Researcher: The target is a small CPxCG-related zinc finger protein from Halobacteriales. Its site combines cysteine-bearing loops with a short helix and the loop that follows.

The target sequence is MSEFEGLADSLSCAECGETIEGGYVPADGGTLRRDEAVCETCGWGTVGHMGCAPTRGDFDAPDALVRVEDGPGDYAVGDVKE

The starting minibinder, 90 residues long, is SDEEYLKRMLKKVGKIFEIIMLLRESGSADPEVLEMMWKIARKARRRLKKLDPKDREEIRKTEEEMKEDLIELAEEHGEEEAVRLIKEVL

How do they meet?

Modeller: Two binder helices face the target around Glu15 to Glu18 and Thr41 to Gly51. All structures and binding outcomes here are computed predictions, not experimental measurements.

Researcher: Take Leu10Asn, Gly14Val and Arg42Thr. Binder Leu10 rests on target Glu15, Gly14 grazes target Thr41, and Arg42 hydrogen-bonds to the target backbone from Gly45 to Val47.

Modeller: This mutant is expected to be a weaker binder, so the start remains our baseline, the best design so far. No reliable pose emerges. Threonine may be too short for arginine's bonds, but any of the replacements could be responsible.

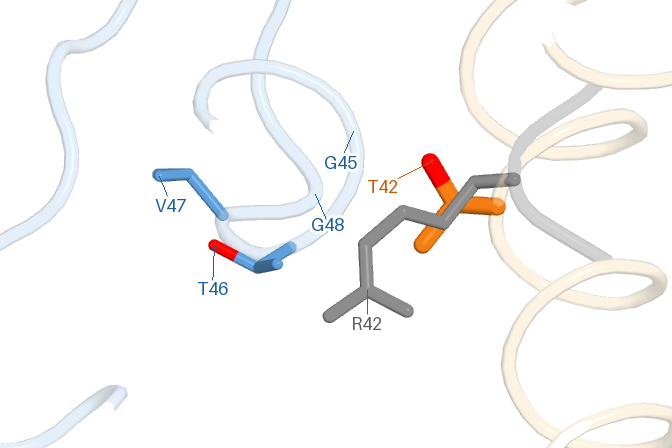
Arg42Thr beside target Gly45 to Gly48, with the old side chain gray, the new one orange and target residues blue. In every panel, a dashed line is a polar contact in that particular model; a bond that most other predictions lack is treated as absent in the text.

Researcher: What about Lys11Arg, in the first helix? The lysine forms a salt bridge with target Glu18.

Modeller: It is predicted to improve binding and becomes the baseline. Arginine keeps the bridge, packs against target Cys16 and bonds to its backbone, probably because its branched tip offers more hydrogen-bond donors.

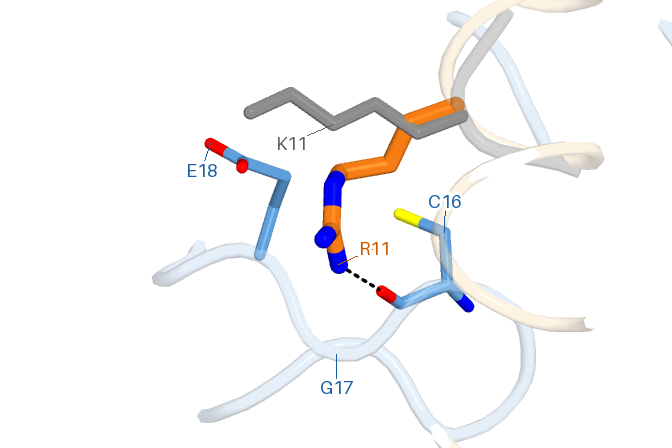
Lys11Arg beside target Cys16, Gly17 and Glu18.

Researcher: And Arg24Glu, Pro31Asp and Lys49Arg? Binder Arg24 lies against target Met50, which Pro31 only brushes, and Lys49 pairs with target Glu15.

Modeller: A far weaker binder is expected, with no dependable placement. The added negative charges may suit this acidic target poorly, though their effects aren't isolated.

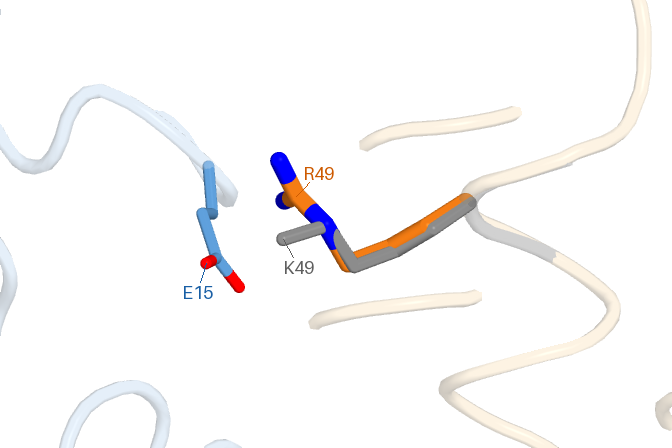
Lys49Arg beside target Glu15.

Researcher: Consider Glu18Lys with Arg42Trp. The binder's Glu18 touches target Thr41, while Arg42 makes its backbone bonds and leans on target Val47 and Gly48.

Modeller: The pair is predicted to improve binding, and both carry forward. Lysine still touches Thr41, and tryptophan covers Val47 and Gly48 without arginine's bonds. Binder Glu35 gains hydrogen bonds to target His49 and the Met50 backbone, and binder Trp38 to the Val47 backbone. Better seating of this loop or a more favorable charge could explain the gain.

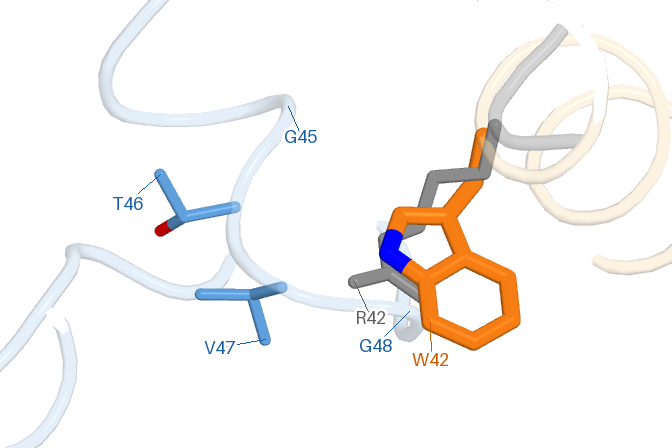
Arg42Trp beside target Gly45 to Gly48.

Researcher: How about Gly14Ala and Glu35Asp? The glycine skims target Thr41, and the glutamate holds target His49 and Met50.

Modeller: They are predicted to impair binding. Alanine hardly reaches the target, while aspartate keeps the Met50 bond but loses His49. Its shorter reach may be the cost, although contacts also shift elsewhere.

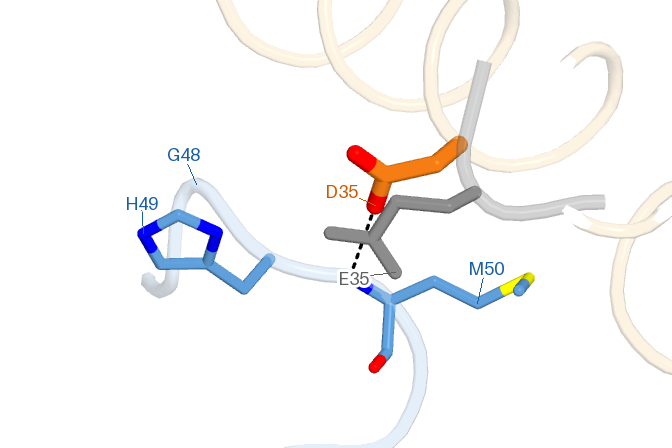
Glu35Asp beside target Gly48, His49 and Met50.

Researcher: What of Arg11Trp and Arg45Tyr? These arginines form salt bridges with target Glu18 and Glu15, respectively.

Modeller: That mutant is expected to be a much weaker binder. Tryptophan lies against target Cys16 and Glu18, and tyrosine against target Cys42 and Gly45, but both bridges vanish. Neutral rings apparently cannot make up for the lost polar contacts.

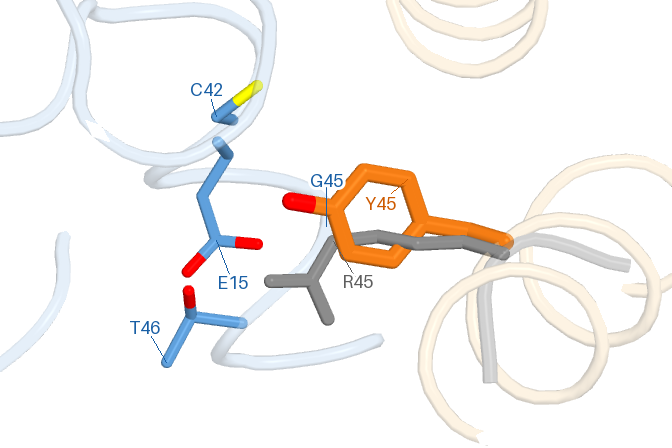
Arg45Tyr beside target Glu15, Cys42, Gly45 and Thr46.

Researcher: Take Leu34Val and Glu35His, in the second helix. The leucine sits against target Met50, next to the glutamate's hydrogen bonds.

Modeller: Together they are predicted to impair binding severely, leaving the pose uncertain. Shortening the leucine and removing the carboxylate may each loosen the hold on that loop.

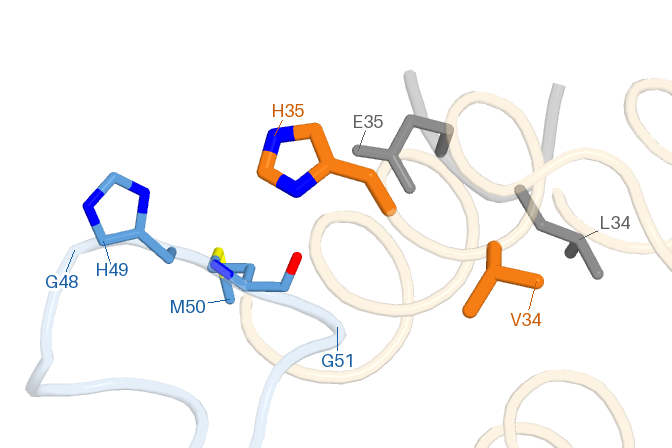
Glu35His and Leu34Val beside target Gly48 to Gly51.

Researcher: And Lys7Glu, Arg45His and Lys49Tyr? Binder Lys7 touches target Cys16, while Arg45 and Lys49 both pair with target Glu15.

Modeller: Binding is expected to be far weaker, and the new contacts can't be assigned. Plausibly, Glu15 is left without its positive partners.

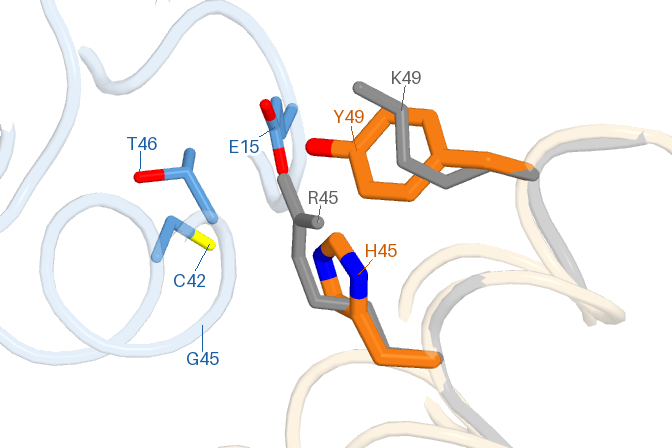
Arg45His and Lys49Tyr beside target Glu15, Cys42, Gly45 and Thr46.

Researcher: Consider Leu10Val, Gly14Ala and Glu25Lys. In this baseline, binder Leu10 only brushes target Glu15 and Cys16, Gly14 grazes target Thr41, and Glu25 has no lasting contact.

Modeller: This is expected to be a stronger binder and becomes the baseline. Valine settles against Glu15 and alanine against Cys16, while binder Lys18 gains a salt bridge with target Glu18. Compact side chains may fit this loop better, and Lys25 may help through overall charge. Gly14Ala also appears in a losing mutant, so it can't be credited alone.

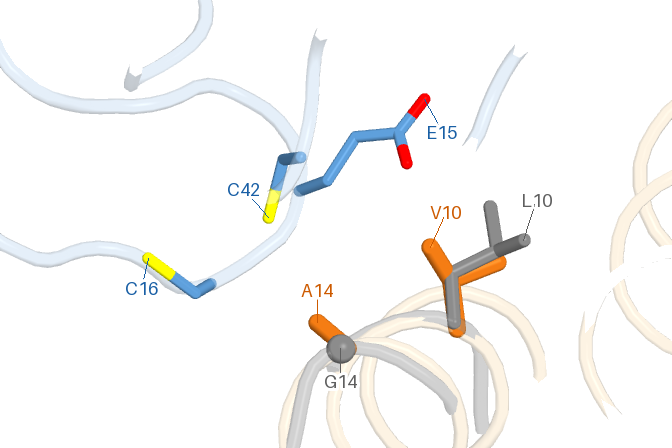
Gly14Ala and Leu10Val beside target Glu15, Cys16 and Cys42.

Researcher: What does Phe17Met do? The ring lies on Gly45 in the target's helix.

Modeller: It is predicted to impair binding greatly. Methionine still meets Gly45, but binder Val10 loses target Glu15 and binder Ile20 loses target Met50. Glycine leaves its backbone exposed, and a rigid, flat ring there may steady the whole binder helix.

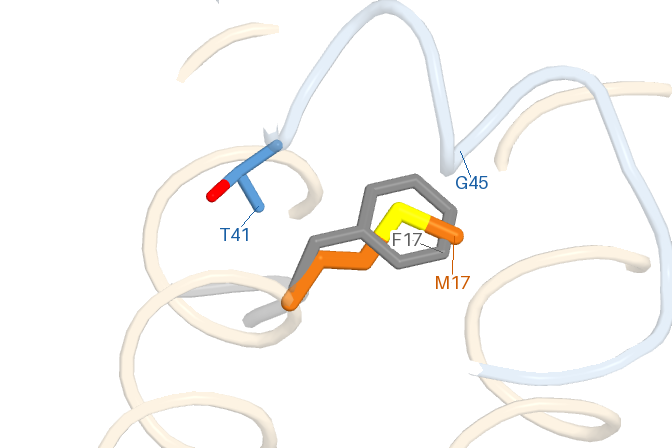
Phe17Met beside target Thr41 and Gly45.

Researcher: How about Trp38Tyr with Arg45Thr? The tryptophan spans target Trp44, Gly45 and Gly48 to Met50, and bonds to the Val47 backbone. The arginine contacts target Glu15 and Thr46.

Modeller: The prediction is a much weaker binder with no settled pose. A smaller ring and a lost positive charge could both contribute.

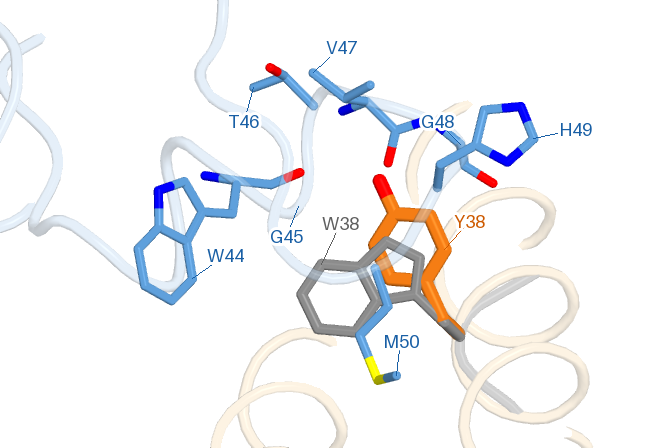
Trp38Tyr beside target Trp44 to Met50.

Researcher: And Leu6Lys with Arg24Tyr? The leucine makes no consistent contact, and the arginine rests on target Met50.

Modeller: Predicted binding is about the same, so the baseline stays. Tyrosine also rests on Met50, suggesting that this contact needs packing surface more than positive charge.

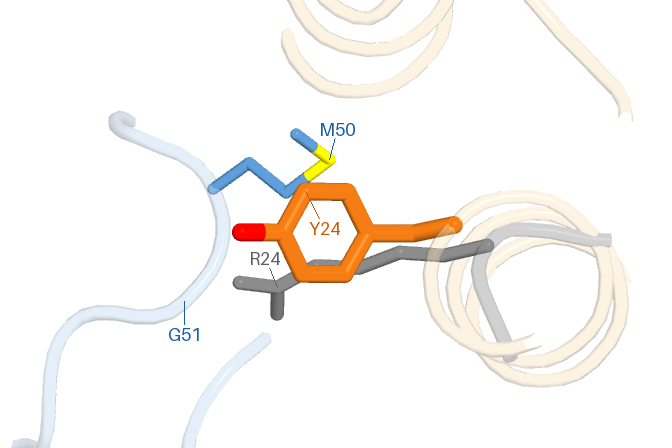
Arg24Tyr beside target Met50 and Gly51.

Researcher: What about Lys39Ser? The lysine hydrogen-bonds to target His49 and the Gly48 backbone.

Modeller: Binding is expected to be essentially unchanged, and lysine is retained. Serine makes no persistent contact, so those bonds probably add little, perhaps because water satisfies the same groups.

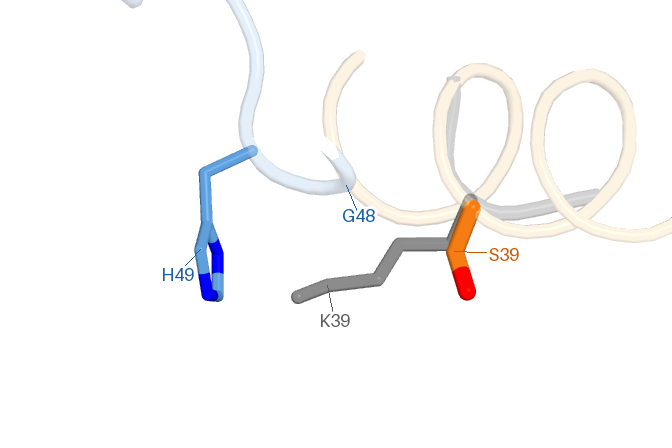
Lys39Ser beside target Gly48 and His49.

Researcher: Take Ala14Phe, Phe17Ala and Met21Phe. The old residues touch target Cys16, Gly45 and Trp44, respectively.

Modeller: These are predicted to impair binding sharply, with no trustworthy arrangement. The new rings may crowd the interface while alanine leaves a gap over Gly45.

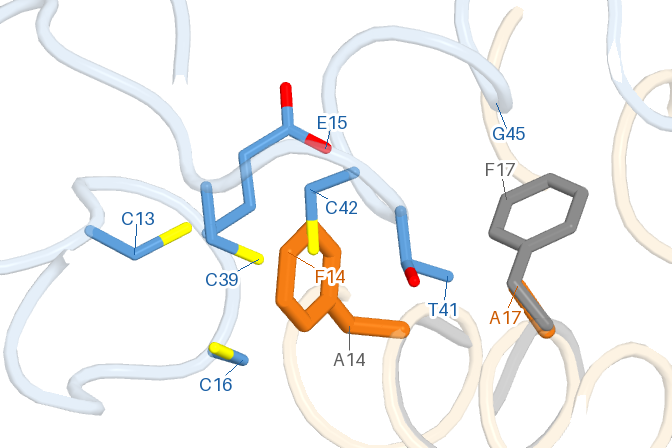
Ala14Phe and Phe17Ala with target residues including Cys16, Thr41, Cys42 and Gly45.

Researcher: Consider Met21Asn and Glu35Ser. The methionine lies against target Trp44, and the glutamate bonds to target His49 and Met50.

Modeller: A far weaker binder is expected, and its position is unresolved. Polar asparagine is probably a poor partner for Trp44, and serine may be too short to reach the loop.

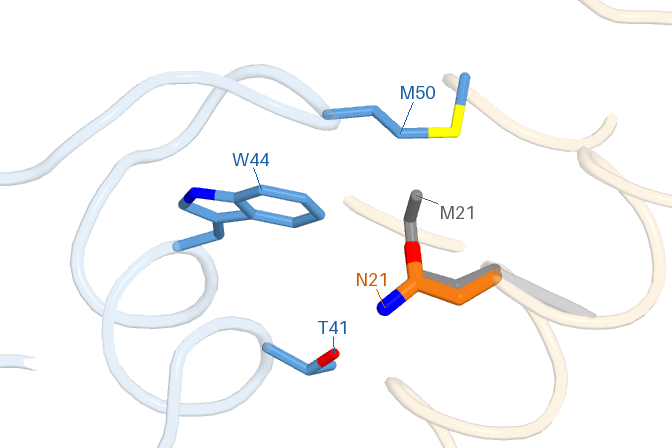
Met21Asn beside target Thr41, Trp44 and Met50.

Researcher: What does Trp38Asn do alone? That tryptophan reaches from target Trp44 to Met50.

Modeller: It is predicted to impair binding drastically, and no clear pose remains. This isolates binder Trp38, whose broad ring likely supplies packing that a small amide cannot.

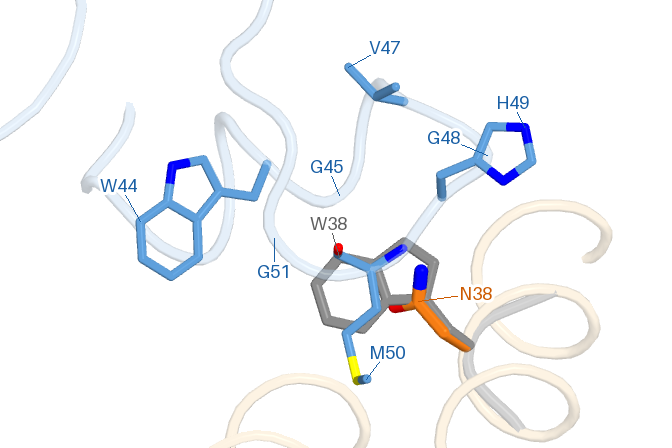
Trp38Asn beside target Trp44, Gly45 and Val47 to Gly51.

Researcher: And Arg11Lys? In this baseline, the arginine just leans on target Cys16.

Modeller: Little change in binding is predicted, so arginine stays. Lysine makes the same contact. Arginine's earlier advantage seems to depend on its surroundings, perhaps because binder Lys18 now pairs with target Glu18.

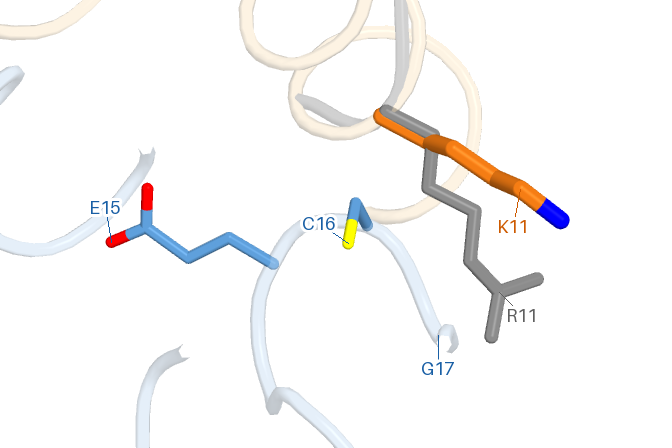
Arg11Lys beside target Glu15, Cys16 and Gly17.

Researcher: Which design comes out best overall?

Modeller: The one carrying Leu10Val, Lys11Arg, Gly14Ala, Glu18Lys, Glu25Lys and Arg42Trp. It is expected to be a far stronger binder than the start, with a confidently modelled interface.

Its sequence is SDEEYLKRMVRKVAKIFKIIMLLRKSGSADPEVLEMMWKIAWKARRRLKKLDPKDREEIRKTEEEMKEDLIELAEEHGEEEAVRLIKEVL

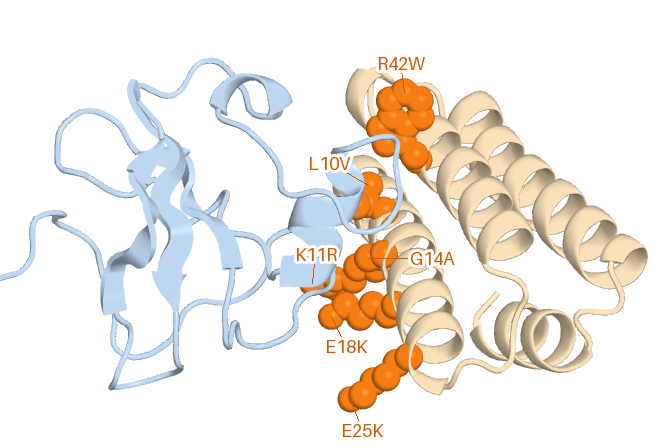
The final complex, with the target pale blue, the binder pale orange and side chains that differ from the start as orange spheres.

Researcher: So what does this target want from a binder?

Modeller: The predictions most clearly favor two aromatic residues: binder Phe17 over target Gly45, and binder Trp38 across target Trp44 to Met50. Around them, the binder's nonpolar Ile20, Met21 and Leu34 cover target Trp44 and Met50.

Evidence from combined replacements is less direct. It favors binder Trp42 along target Thr46 to Gly48, Glu35 reaching target His49, and compact Val10 and Ala14 against target Glu15 and Cys16. It also favors positive partners for the target's acids, with binder Arg45 and Lys49 at Glu15 and binder Lys18 at Glu18.

The binder appears to tolerate lysine at 11, tyrosine at 24 and serine at 39. The predictions argue against giving up the ring at 17 or 38 and, more tentatively, against bulk at 14, a shorter side chain at 35, or removing the positive charges facing target Glu15.